Scientist: The starting design is an antibody Fv against the N-terminal cyclin domain of crs1, a meiosis-specific cyclin from Schizosaccharomyces pombe.

Target: IIEQEKKGLTKISPSILNQNIAYKEKRQQLFSVLYEETVGYVSMDTLCIAISLLDRCFTVKPTIPTTSFKIYAIGCLFIAFKLTSDYSVAKKSFCENLAPSLSTKNLEKYEKIVLALLNFDIY

Starting design: VH: EVQLVQSGAEVKKPGSSVKVSCKASGGFFNSLAISWVRQAPGQGLEWMGVIRTVLGTTNYAQKFQGRVTITADESTSTAYMELSSLRSEDTAVYYCARWHLFFGDFDYWGQGTLVTVSS VL: NFMLTQPHSVSESPGKTVTISCTRSSGSITSSPVQWYQQRPGSAPTTVIYENINRFSGVPDRFSGSIDSSSNSASLTISGLKTEDEADYYCQSYDSSTQSQVFGGGTKLTVL

How does it sit?

Colleague: The structures and changes in binding here are all computed, not measured. Numbering runs sequentially along each chain. In CDR-H3, heavy-chain F102 nestles among target helix residues L30, V33, L34, K70, A73 and I74. Heavy-chain R52 and light-chain E51 form salt bridges with target E36 and K70 respectively, while CDR-L2 lies against the target loop at P100 and S101.

Scientist: What happens with heavy-chain S31Y and light-chain S57L?

Colleague: They bring a large predicted loss. The heavy-chain serine, in CDR-H1, grazes target E36 and V39; the light-chain serine, in CDR-L2, shares a backbone hydrogen bond with target S101. Bulkier residues might crowd either site, but the variant has no reliable pose to confirm that.

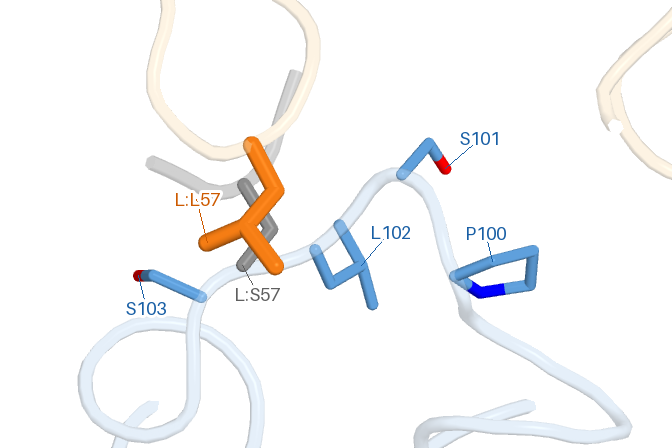
Light-chain S57L is shown with target P100 to S103, with the old side chain gray, the new one orange and target residues blue. Throughout, dashed lines are the polar contacts of just the one model drawn; some don't hold up in repeat predictions, and the text doesn't count them.

Scientist: And heavy-chain F102D with light-chain F56T?

Colleague: That is predicted to bind far worse, and cannot be placed confidently. Aspartate would bring charge into a mostly hydrophobic pocket, while threonine removes the CDR-L2 ring resting on target P100 and S101. Either could be costly.

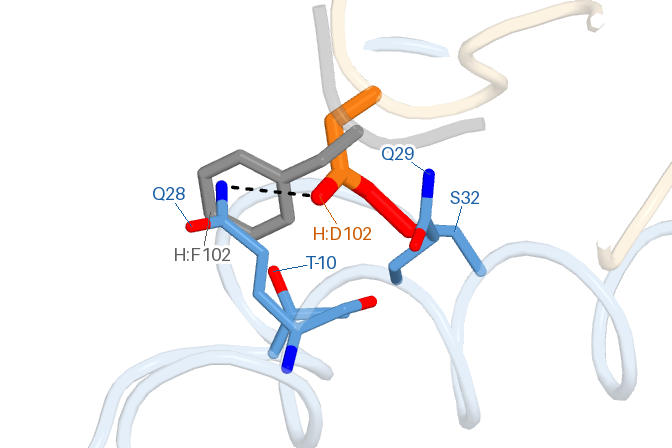
Heavy-chain F102D is shown with target T10, Q28, Q29 and S32, the old binder overlaid on the new pose.

Scientist: What about heavy-chain L55R and F102I?

Colleague: The pair is inferior by the score, and its pose is uncertain. The CDR-H2 leucine touches target E36, which arginine could suit. Branched isoleucine may fit the phenylalanine pocket poorly, though this trial cannot separate the swaps.

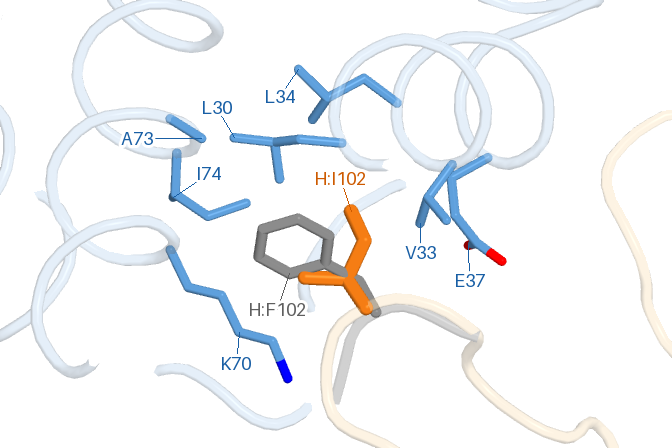
Heavy-chain F102I is shown with target L30, V33, L34 and I74.

Scientist: How do heavy-chain H100S and F103D fare?

Colleague: The predicted loss is large. In CDR-H3, the histidine touches target E37 and hydrogen-bonds to the L98 backbone, while the phenylalanine meets target I74, A99 and S101. No dependable pose emerges, but burying aspartate there would plausibly be expensive.

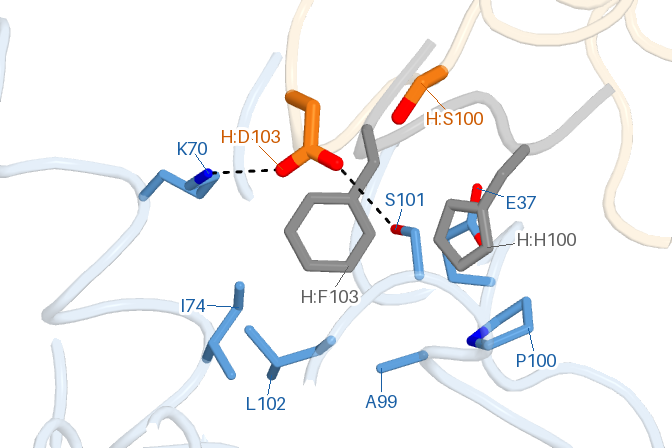
Heavy-chain F103D and H100S are shown with target E37, I74, A99 and S101.

Scientist: And heavy-chain H100S with light-chain N54M?

Colleague: This gives a large predicted gain and becomes the best design so far. Serine gives up histidine's hydrogen bond and only grazes target E37, while heavy-chain F102 gains packing and a backbone hydrogen bond there. Perhaps the smaller residue lets CDR-H3 settle. In CDR-L2, methionine brushes target N106 and Y110, where asparagine has no steady contact. Either swap could contribute.

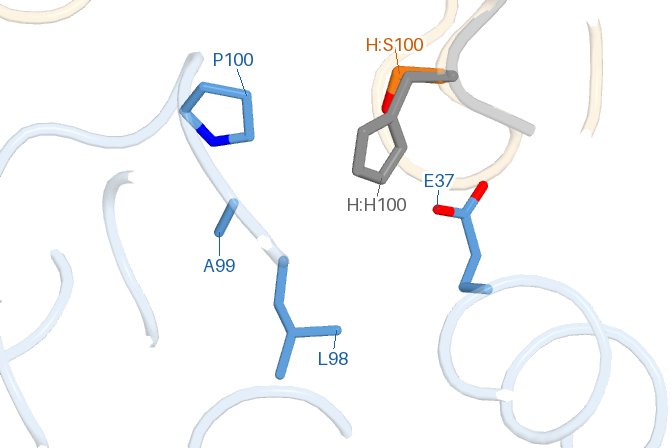
Heavy-chain H100S is shown with target E37, L98, A99 and P100.

Scientist: From there, what do heavy-chain F103Y and D107N do?

Colleague: Predicted binding is about unchanged, so neither stays. Tyrosine only skims the target patch around I74, S101 and L102 where phenylalanine packs. Asparagine, also in CDR-H3, keeps aspartate's contact with target P100. New contacts elsewhere may offset the looser fit.

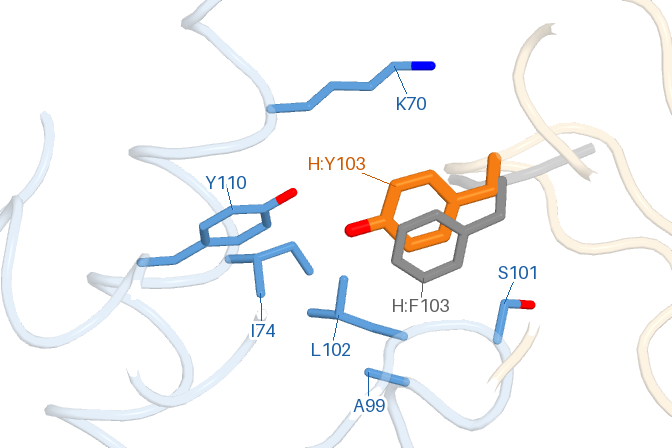
Heavy-chain F103Y is shown with target K70, I74, S101 and L102.

Scientist: What about heavy-chain F102L and light-chain M54Q?

Colleague: That variant is predicted to bind worse. Leucine loses the ring's contacts with target L34 and I74, and the backbone hydrogen bond to E37. Glutamine turns a glancing contact with target N106 into a hydrogen bond, apparently too little compensation.

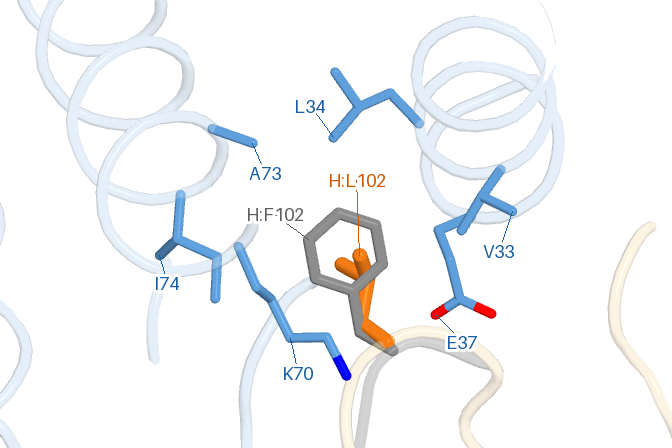
Heavy-chain F102L is shown with target V33, L34, E37 and I74.

Scientist: And heavy-chain F103W and D105L?

Colleague: They are superior by the score, and both carry forward. Tryptophan keeps target I74 and L102, exchanging A99 and S101 for K70. Leucine, nearby in CDR-H3, replaces a hydrogen bond to target S101 with packing. A broader ring and one less charge may suit this partly hydrophobic surface.

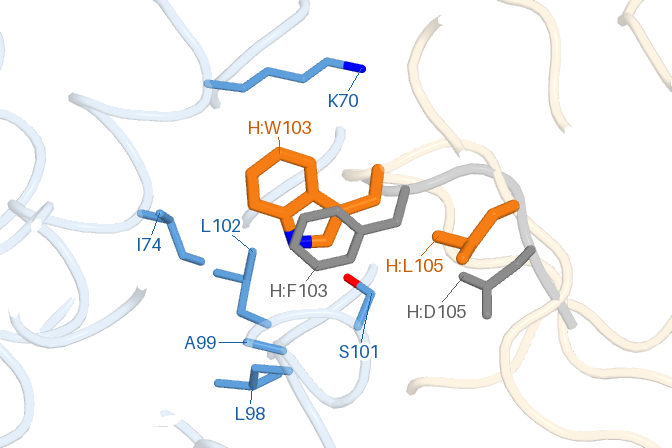
Heavy-chain F103W and D105L are shown with target K70, I74, S101 and L102.

Scientist: How about heavy-chain W99L with light-chain Q101W?

Colleague: There is a predicted gain, making this the best design so far. Direct contacts explain little: the CDR-H3 position goes from no steady contact to brushing target E37, and the CDR-L3 position has none before or after. The effect may be indirect, since heavy-chain R98 gains a salt bridge to target E37 and heavy-chain F28 a backbone hydrogen bond to target N97.

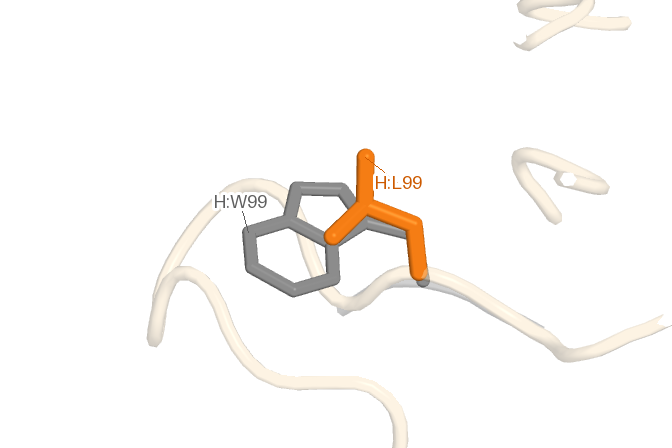
Heavy-chain W99L is shown, with no target residue close enough to draw.

Scientist: What comes of light-chain T30G and F56Y?

Colleague: They roughly tie by the score and are not kept. The CDR-L1 position has no steady target contact either way. Tyrosine rests on target P100 and S101 as phenylalanine does, suggesting either ring serves.

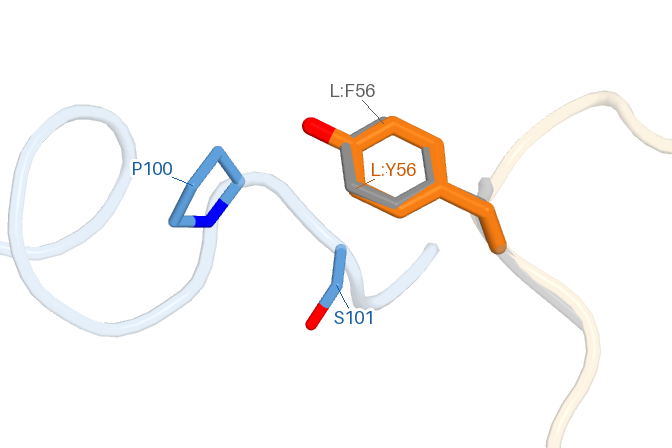
Light-chain F56Y is shown with target P100 and S101.

Scientist: And heavy-chain F102L with light-chain F56Y?

Colleague: This is predicted to bind far worse. Leucine retains the backbone hydrogen bonds but loses target L30, V33, A73 and L98, and the heavy-chain R98 salt bridge disappears. Tyrosine keeps its contacts and seems tolerated in the previous trial, so suspicion falls on leucine or the combination.

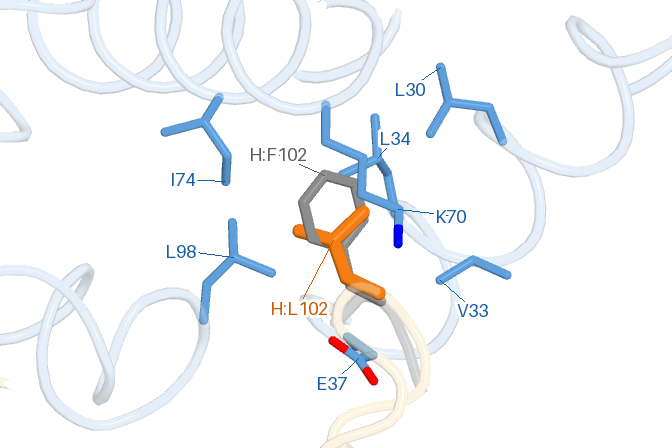
Heavy-chain F102L is shown with target L30, V33, L34, I74 and L98.

Scientist: What about heavy-chain G27H and light-chain Y50S?

Colleague: The result is a predicted loss. In CDR-H1, histidine trades glycine's backbone hydrogen bond to target E96 for one to N97, and touches K92 and S93. In the light-chain framework, serine barely reaches target S101, which tyrosine both packs against and hydrogen-bonds to. That shortfall may matter, as may heavy-chain F28 leaving target G40 and Y41.

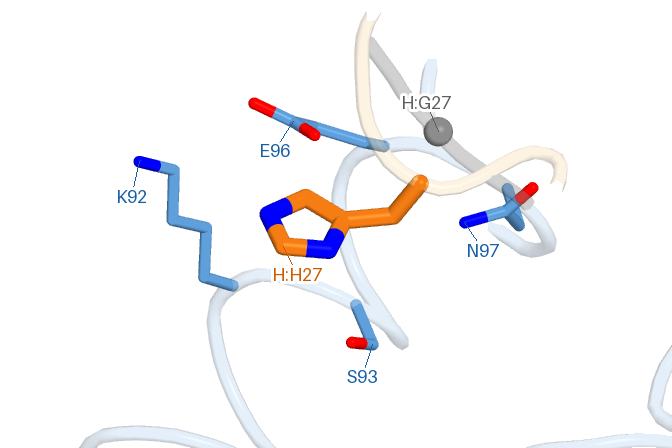
Heavy-chain G27H is shown with target K92, S93, E96 and N97.

Scientist: How do heavy-chain G27L and light-chain S57Q compare?

Colleague: Predicted binding stays about level, and neither is retained. Leucine touches target N97 in place of glycine's bond to E96. Glutamine keeps serine's backbone bond to target S101 and adds hydrogen bonds to the P100 and L102 backbones. Losses elsewhere, including the heavy-chain R98 salt bridge, may cancel those additions.

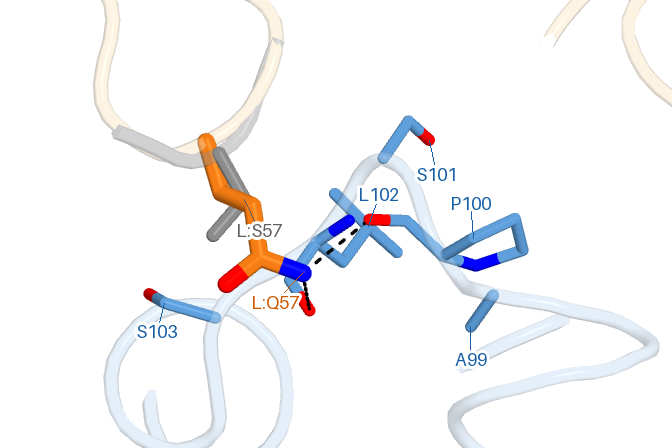
Light-chain S57Q is shown with target A99 to S103.

Scientist: And heavy-chain L32Y with light-chain E51Y?

Colleague: By the score, that is inferior. In CDR-H1, either residue merely grazes target N97. The light-chain tyrosine still touches target K70 but cannot replace glutamate's salt bridge. Heavy-chain R98 also loses its bridge, so weaker charge pairing is a plausible cause.

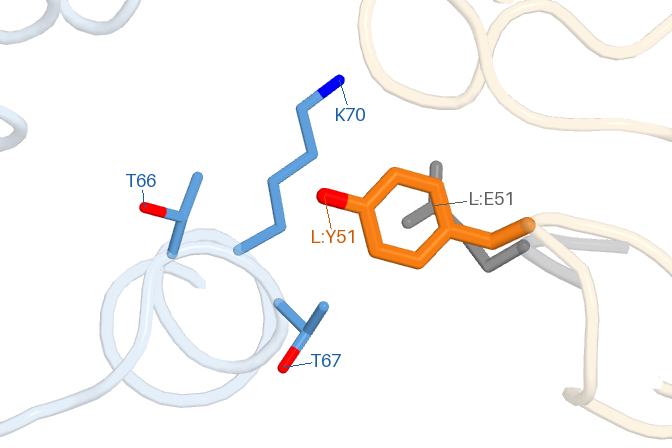
Light-chain E51Y is shown with target T66, T67 and K70.

Scientist: What happens with heavy-chain G56D and F102L?

Colleague: Little change is predicted, and the best design so far stands. The CDR-H2 position has no steady target contact before or after. Leucine keeps target V33, K70 and I74 but loses L30, L34, A73 and L98. New CDR-H1 hydrogen bonds to target G40 and Y41 may compensate. Leucine's cost evidently depends on context, in ways the contacts don't fully explain.

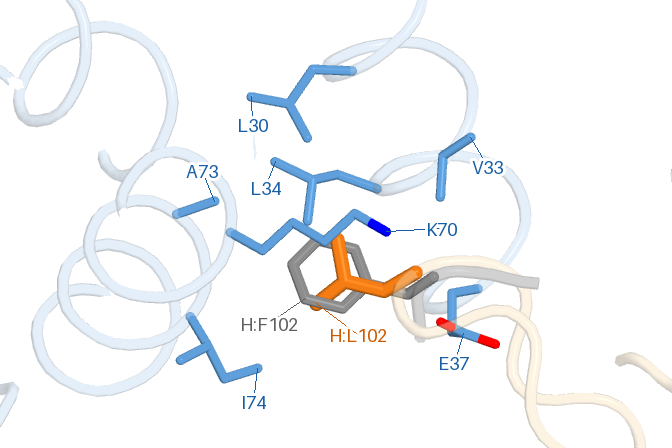
Heavy-chain F102L is shown with target L30, V33, L34, K70 and I74.

Scientist: And heavy-chain F28V and S31E?

Colleague: Together they cause a large predicted loss. In CDR-H1, valine scarcely reaches target G40, Y41 and N97, all engaged by phenylalanine. Glutamate trades serine's hydrogen bond to the target E37 backbone for bonds along V39 to Y41. Meanwhile, heavy-chain R98 loses its salt bridge and heavy-chain L101 its packing against target E36 and E37. The new bonds may come at the expense of the surrounding fit.

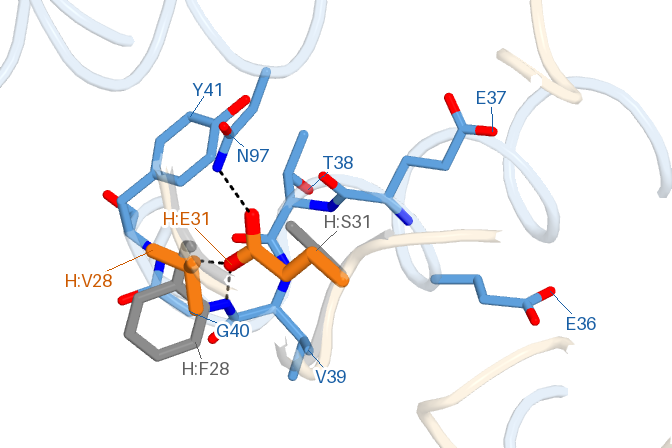
Heavy-chain S31E and F28V are shown with target E36 to Y41 and N97.

Scientist: Which design is best overall?

Colleague: The one carrying heavy-chain W99L, H100S, F103W and D105L with light-chain N54M and Q101W. It is predicted to bind far better than the start, with a confidently modelled interface.

Final design: VH: EVQLVQSGAEVKKPGSSVKVSCKASGGFFNSLAISWVRQAPGQGLEWMGVIRTVLGTTNYAQKFQGRVTITADESTSTAYMELSSLRSEDTAVYYCARLSLFWGLFDYWGQGTLVTVSS VL: NFMLTQPHSVSESPGKTVTISCTRSSGSITSSPVQWYQQRPGSAPTTVIYENIMRFSGVPDRFSGSIDSSSNSASLTISGLKTEDEADYYCQSYDSSTQSWVFGGGTKLTVL

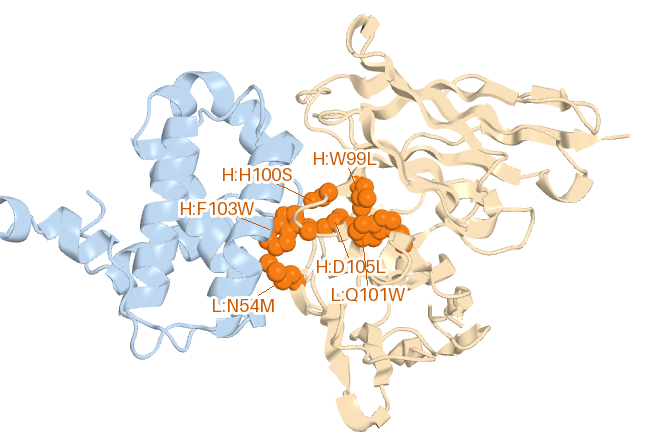
The final complex is shown with the target pale blue, the binder pale orange and side chains differing from the start as orange spheres.

Scientist: So what does this target want from a binder?

Colleague: The predictions favor an aromatic CDR-H3 core, with heavy-chain F102 between the target helices and heavy-chain W103 against target K70, I74 and L102. Around it, they favor complementary charges: heavy-chain R52 and R98 facing target E36 and E37, and light-chain E51 facing target K70. Rings cover the target loops, with heavy-chain F28 at target G40 and Y41, and light-chain Y50 and F56 around target S101. Smaller residues at heavy-chain 99 and 100 accompany predicted gains.

Because the swaps come in pairs, individual preferences remain inferences. Still, the predictions argue against aspartate at heavy-chain 102 or 103, shrinking the rings on the target loops, or removing the charge opposite target K70. At heavy-chain 102, leucine is tolerated in only one pairing, so phenylalanine is the safer choice.